The target is a bacterial periplasmic binding protein domain-containing protein, possibly a single domain of it: MSYINTLTQQGSDVIVISANDPNAICGAIGQARQGGAKVVTFDSDTNKDCRDLFVNQVTAQGIAENQVKLISDQIGGAGKIAILSATANATNQNAWIDLMKTELKKPEYSKIELVTVAYGNDDDQKSFQETQGLLASYPDLKGIISPTTVGVAAAARYLSGSQYKGKVALTGLGTPNQMREFVKDGTVKNFALWNPADLGYLAAYAGAALASGMITGKEGEKFTAGKLGEYTIGADSVVVLGPPTVFDSANIDQFNF

The starting design is an 88-residue minibinder: MKVYPLKNVPDDVKKAYLIELENGKQVLLMRFDDDSPMYVIMDLNERVLRVFVYKTEEEKKRYREIAKKKLEELGVEDVEEIFEILES

Co-folded model of the target and the binder:
Amino acid sequence: MSYINTLTQQGSDVIVISANDPNAICGAIGQARQGGAKVVTFDSDTNKDCRDLFVNQVTAQGIAENQVKLISDQIGGAGKIAILSATANATNQNAWIDLMKTELKKPEYSKIELVTVAYGNDDDQKSFQETQGLLASYPDLKGIISPTTVGVAAAARYLSGSQYKGKVALTGLGTPNQMREFVKDGTVKNFALWNPADLGYLAAYAGAALASGMITGKEGEKFTAGKLGEYTIGADSVVVLGPPTVFDSANIDQFNF
Amino acid sequence: MKVYPLKNVPDDVKKAYLIELENGKQVLLMRFDDDSPMYVIMDLNERVLRVFVYKTEEEKKRYREIAKKKLEELGVEDVEEIFEILES
Repeated sequence: MSYINTLTQQGSDVIVISANDPNAICGAIGQARQGGAKVVTFDSDTNKDCRDLFVNQVTAQGIAENQVKLISDQIGGAGKIAILSATANATNQNAWIDLMKTELKKPEYSKIELVTVAYGNDDDQKSFQETQGLLASYPDLKGIISPTTVGVAAAARYLSGSQYKGKVALTGLGTPNQMREFVKDGTVKNFALWNPADLGYLAAYAGAALASGMITGKEGEKFTAGKLGEYTIGADSVVVLGPPTVFDSANIDQFNF
Repeated sequence: MKVYPLKNVPDDVKKAYLIELENGKQVLLMRFDDDSPMYVIMDLNERVLRVFVYKTEEEKKRYREIAKKKLEELGVEDVEEIFEILES
């Protein structure tokens, strides 16, 4: 009754945004919320007090766990690996790399050695050249993790045309469209990313639940996101979509992004 | 501009399209079924998503026009044709 009247009066507008700085957009968010909008952040968050809910596609820990597991499985649990990152000052990349280093300290990864981190600067040509340099510097390298879409695609392109095809494992964070040819030609066994349709789908249901008054964004509240099922709001009004989707030869043709 | 229907979407998503602009910008457009009546637009480059929940035919008409305007602001062409396909 009151919830139907609220929807009619306020409209049903939800703004979902990725923040560049945890505080810089709080003024604009406040203005939107005074106008009746609900504000959900995703990917990169604001200060928790500035928004109604944060939808996080994955956690940094989840990325690190996923990426280390994927490369470990591909190299048989032993050998030298390298990381091909974006820029040396990329905050998100550096946080993921630090967590990967911690993950590699676990007993199950004791036979895996991270020998270096290289930087392709989110440039296709530079990333290609850095991959070539890694194999020149470490001829016994067993695998590469590239947690950047530019880097993983460039590394795949180098390996696919090289003597290392099928001999040096590659994984990372990439899109199925850019990586499909390399999965099909045997260069890449698997890699990961979140599905942007799933992110939009979850954010839409979270936003609708907020707009309808079904939830307020408080920890412990629950809502159902259609086929994705039930979600529980966590600390700081955060909802996590889940672990990254793993793409391989069996499923990659199911995706078009 | 290219418009790709998305495969492997949940049953409650009636239509989902990836719109790729000449400058490489990508926009995701979704319409949900009548049990979850909403439009969703996502600017994949700026990572901004708009959700328009409607309950009446008047709200649906209003939000459809607002959504068309948002697509035009993003650089999407032929928005009337896109919405004809989206509503079909």

All structures and outcomes here are computed predictions, and none is an experimental measurement.

The site combines a helix face, carrying target Y201, A204, Y205 and A208, with strands carrying target V16 and F42. At the start, binder P10, D12, V13 and F32 gather around target Y201, and binder D11 forms a salt bridge with target K227. The binder's fifth strand pairs with the target backbone at V16 and S18. Edited positions always belong to the binder.

## Trial 1: position 8

With N to S at position 8, predicted affinity stays about that of the starting design. Binder N8 only grazes target Q254 and F255, so there may be little to lose, although the variant's pose is too uncertain to check. The starting design stays.

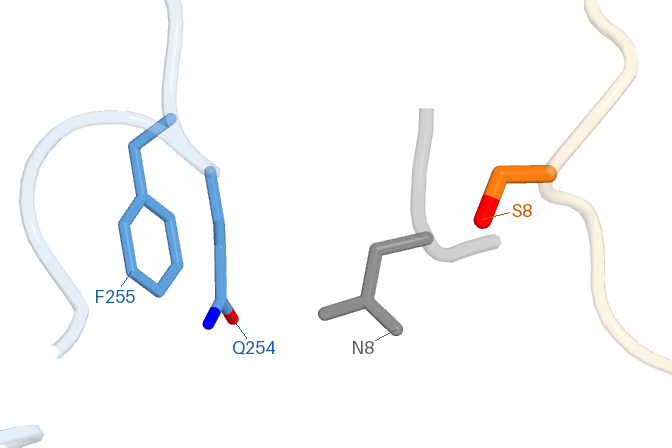
N to S at position 8, with the old side chain in gray, the new one in orange, and target Q254 and F255 in blue. Each close-up shows one of several predicted models, with close polar atoms joined by dashes; some don't hold up in repeat predictions, and the text doesn't count them.

## Trial 2: position 32

Under F to K at position 32, predicted binding is impaired. Binder F32 rests against target Y201 and Y205, whereas the variant cannot be placed reliably. A flexible, charged lysine is probably a poor substitute for a ring among tyrosines. The phenylalanine stays.

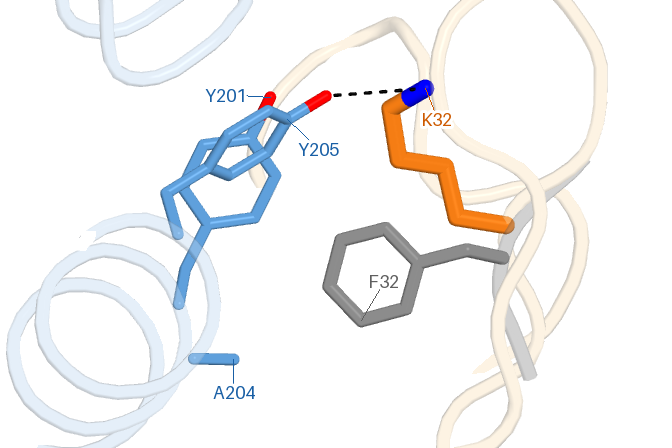
F to K at position 32, with target Y201, A204 and Y205.

## Trial 3: positions 46, 47, 48 and 50

The edits are E to S at position 46, R to Q at position 47, V to I at position 48 and R to L at position 50, and their predicted consequence for complex formation is a gain.

Binder R47 has a salt bridge to target D43, a backbone pairing with S18 and packing against S18 and F42; the glutamine simply hydrogen-bonds to D43. Position 48 moves from target I17 to Y3, where binder L50 joins it, replacing an arginine that only skims target V14. Position 46 makes no lasting contact either way.

Elsewhere, binder L49 loses its backbone pairing with target V16, while the backbones of binder P5 and K7 gain hydrogen bonds to target N256. The new contacts may outweigh the lost pairing, but no single edit can be credited. All four are carried forward.

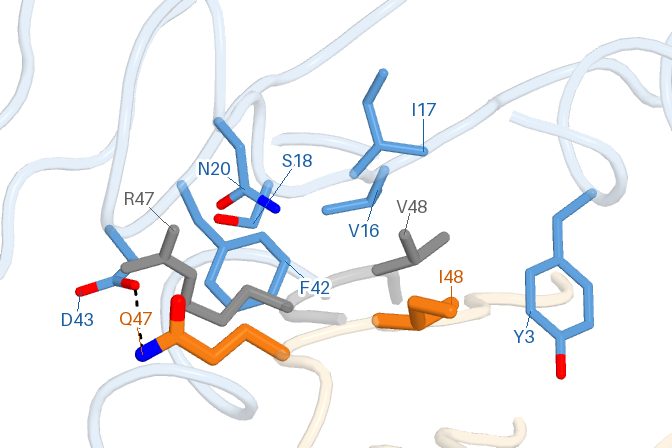
R to Q at position 47 and V to I at position 48, with target Y3, I17, S18, F42 and D43.

## Trial 4: positions 51 and 66

After V to F at position 51 and I to E at position 66, computed affinity stands above that of the best design so far. The local contacts do not explain this: binder F51 gives up the valine's packing on target V16 and A204, and binder E66 only brushes target Q10, against which the isoleucine packs.

Farther off, binder N8 gains a hydrogen bond to target N195 and binder L28 settles on target P196, while binder S36 and I48 let go of target Y205 and Y3, respectively. Both edits are kept.

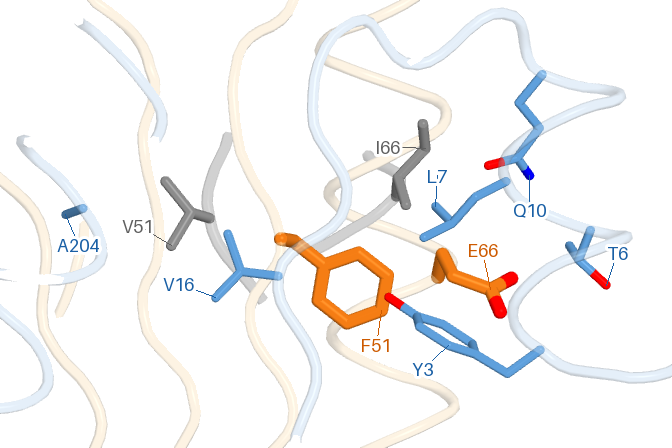
V to F at position 51 and I to E at position 66, with target Q10, V16 and A204.

## Trial 5: position 9

V to S at position 9 is predicted to strongly disfavor complex formation. Binder V9 makes only glancing contact with target A197, and the serine has no stable partner. However, neighboring binder N8 loses its hydrogen bonds to target N195, which suggests that the valine helps hold this loop in shape. The edit is dropped.

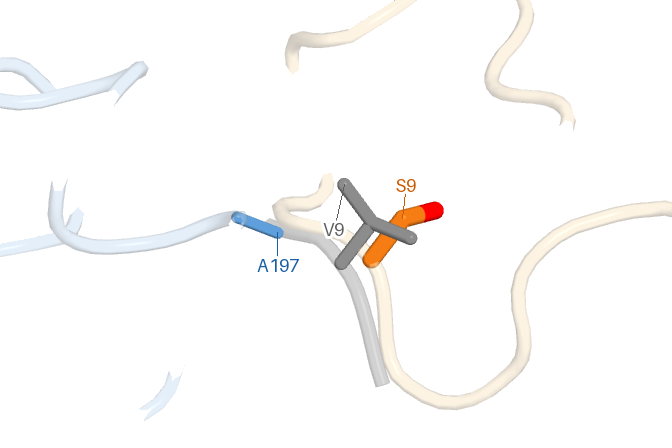
V to S at position 9, with target A197.

## Trial 6: positions 9, 18, 28 and 51

Following V to I at position 9, L to V at position 18, L to N at position 28 and F to W at position 51, the complex shows greatly impaired predicted binding. Positions 9 and 28 both lose touch with target A197, though binder N28 still meets target P196. Position 18 remains marginal, and position 51 remains unengaged.

The pose shifts: binder K7 releases target D253, Q254 and F255, while binder Y4, L6 and N8 pick up target N177, F257 and Q254, respectively. The cause cannot be pinned on one edit, and none is kept.

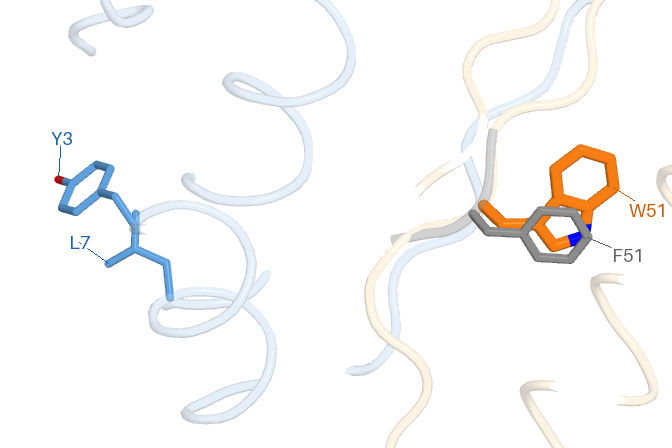
F to W at position 51, with target Y3 and L7.

## Trial 7: positions 26, 42, 48 and 51

With Q to Y at position 26, M to T at position 42, I to Y at position 48 and F to M at position 51, predicted affinity decreases sharply from the best design so far. Binder M42 lies against target F42, P196, L199 and G200, while the other three positions touch little or nothing. A short, polar threonine might leave that nonpolar patch uncovered, but the variant has no dependable pose to support the idea. The set is discarded.

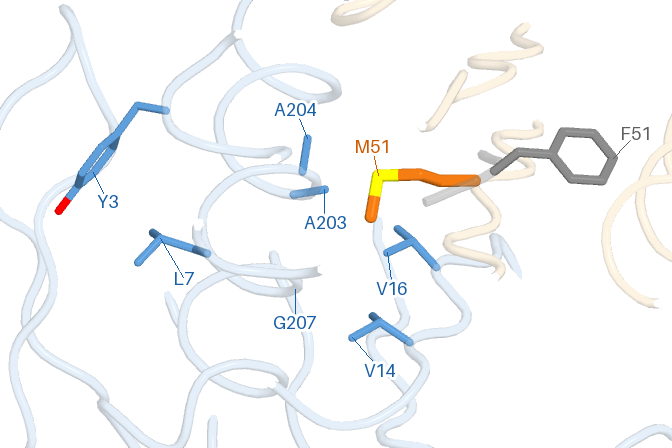
F to M at position 51, with target V14, V16, A203 and A204.

## Trial 8: positions 6, 10, 48 and 62

Under L to E at position 6, P to L at position 10, I to V at position 48 and R to T at position 62, modelled binding is severely impaired. Of the original residues, only binder P10 is well engaged, against target Y201 and K227. Proline also restrains the backbone, so its removal could loosen the loop. That remains a guess, given the accompanying edits and an uncertain pose. Nothing is carried forward.

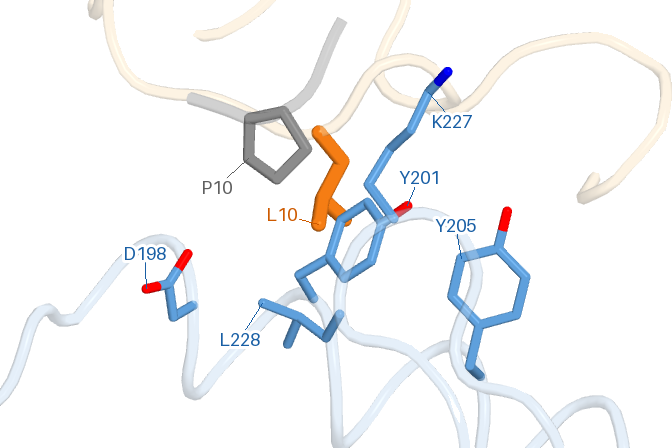
P to L at position 10, laid onto the earlier design's pose, with target Y201, Y205 and K227.

## Trial 9: positions 10, 20, 28 and 48

For P to Y at position 10, E to L at position 20, L to W at position 28 and I to F at position 48, the predicted consequence is a large loss of binding. Bulky rings replace binder P10, on target Y201 and K227, and binder L28, on target P196 and A197. Positions 20 and 48 have little or no contact to lose. Crowding is plausible, but the new contacts cannot be read with confidence. These edits are dropped.

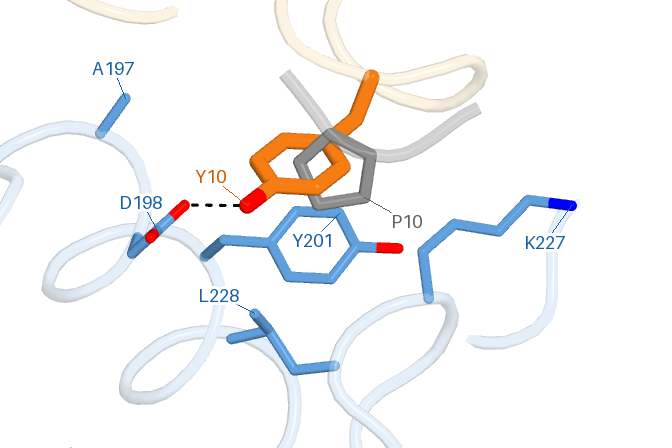
P to Y at position 10, with target A197, Y201 and K227.

## Trial 10: positions 29 and 38

After L to A at position 29 and M to W at position 38, predicted affinity stands above that of the best design so far. Binder M38 scarcely reaches target A204 and A208, whereas the tryptophan sits against A208. Alanines leave room on a helix face, and a broad indole may fill it better.

Position 29 has no persistent contact before or after, though it could act indirectly. Binder L18 also gains packing on target N256, and binder N8 loses a hydrogen bond to target N195. Both edits are kept.

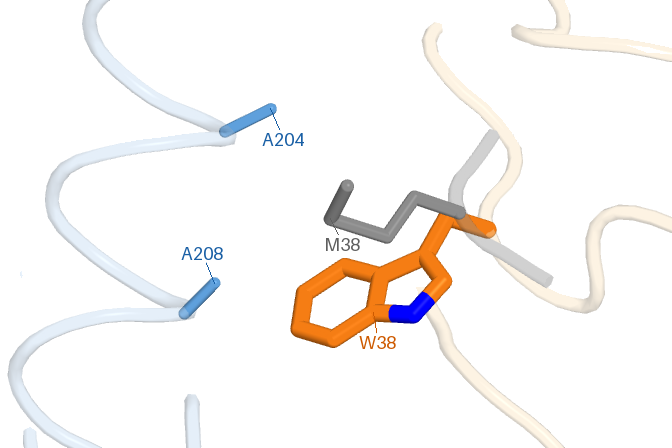
M to W at position 38, with target A204 and A208.

## Trial 11: positions 12 and 66

D to K at position 12 with E to M at position 66 is expected to strongly disfavor complex formation. Binder D12 hydrogen-bonds to target Y201 and lies against both Y201 and K227, while binder E66 has no regular partner. The variant's placement is unreliable, but a positive charge beside target K227 is the likelier cause. Neither edit is kept.

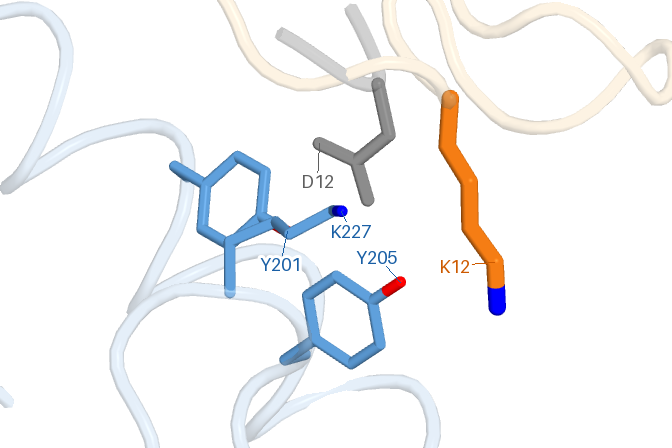
D to K at position 12, laid onto the earlier design's pose, with target Y201, Y205 and K227.

## Trial 12: position 51

Following F to L at position 51, the complex shows improved predicted binding. By now binder F51 rests on target V16 alone; the leucine keeps that contact and adds target F42, A203 and A204. Its smaller, branched side chain seems to fit this nonpolar hollow better than a rigid ring. In the resulting design, binder W38 contacts target I4, V16, A204, G207 and A208 and hydrogen-bonds to T8. The leucine is carried forward.

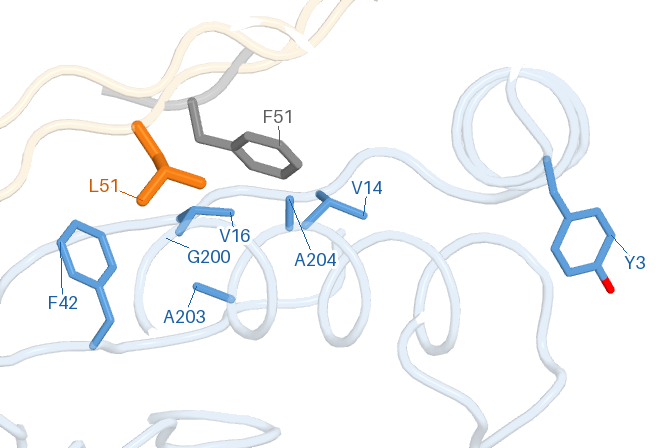
F to L at position 51, with target V16, F42, A203 and A204.

## Trial 13: position 28

With L to F at position 28, computed affinity decreases relative to the best design so far. The ring keeps the leucine's contacts with target P196 and A197 and adds F257. But binder W38 loses target G207 and binder L51 loses target A203, so the extra bulk may disturb packing farther along the helix. The leucine stays.

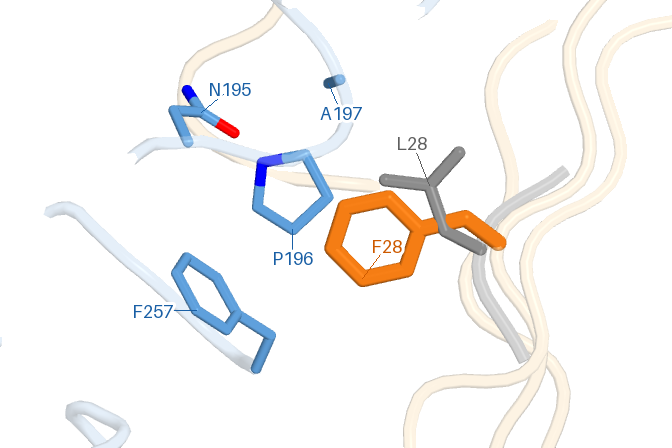
L to F at position 28, with target P196, A197 and F257.

## Trial 14: positions 38 and 51

Under W to M at position 38 and L to V at position 51, predicted binding is impaired. Binder M38 touches target I4, T8 and A204, but lacks the indole's hydrogen bond to T8 and its reach to V16, G207 and A208. Binder V51 retains only target V16. New contacts from binder N8, M30 and Y63 to target N195, G200 and D13, respectively, apparently do not make up for the smaller side chains. Both edits are dropped.

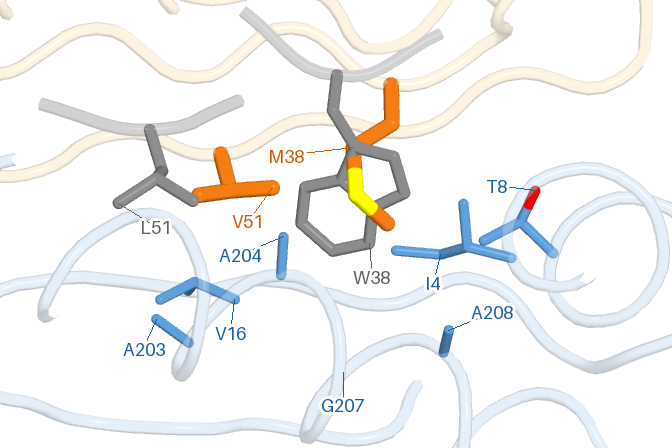
W to M at position 38 and L to V at position 51, with target I4, T8, V16, A203, A204 and A208.

## Trial 15: positions 18 and 38

For L to Y at position 18 and W to M at position 38, the predicted consequence for complex formation is a loss. Position 18 trades target N256 for F257, and position 38 keeps only target I4 and A204. Binder D12 leaves target K227 and gains a hydrogen bond to Y205, while binder M30 and I48 pick up target G200 and S18, respectively. Removing the tryptophan is common to this trial and the previous one, which implicates it without isolating it. Neither edit is kept.

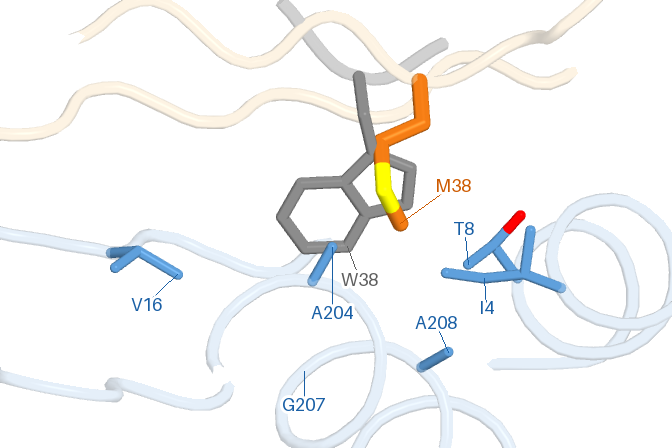
W to M at position 38, with target I4, T8, V16, A204, G207 and A208.

## What the target wants

The overall best is the design from trial 12: MKVYPLKNVPDDVKKAYLIELENGKQVLAMRFDDDSPWYVIMDLNSQILLLFVYKTEEEKKRYREEAKKKLEELGVEDVEEIFEILES

It carries A29, W38, S46, Q47, I48, L50, L51 and E66 in place of the starting residues. It is predicted to bind far better than the start, and its interface is modelled with confidence.

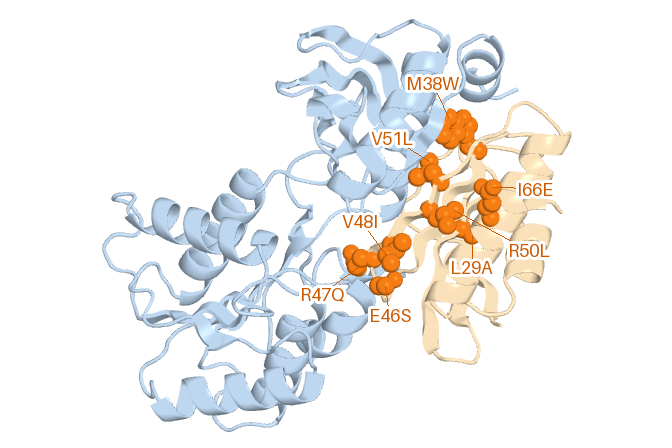
The whole final complex, with the target in pale blue, the binder in pale orange and side chains that differ from the start as orange spheres.

The predictions favor nonpolar side chains sized to the target's helix face and adjoining strands. At binder position 38 that means tryptophan, which covers target A204, G207 and A208 and hydrogen-bonds to T8. Leucine is favored over phenylalanine both at position 51, among target V16, F42, A203 and A204, and at position 28, on target P196 and A197. Binder M42, L44 and L49 extend this nonpolar surface.

Around target Y201 and K227, the predictions favor keeping the binder's aromatic F32 and, on weaker evidence from combined edits, its rigid P10 and acidic D12, beside the salt bridge from D11. Binder P5, K7 and N8 add backbone hydrogen bonds to target N256 and N195, and valine is favored at position 9 despite its scant contact.

The changes to avoid, by these predictions, are lysine near the target's Y201, serine at binder position 9, extra bulk at position 28, and probably replacing the proline at 10 or shrinking the tryptophan at 38.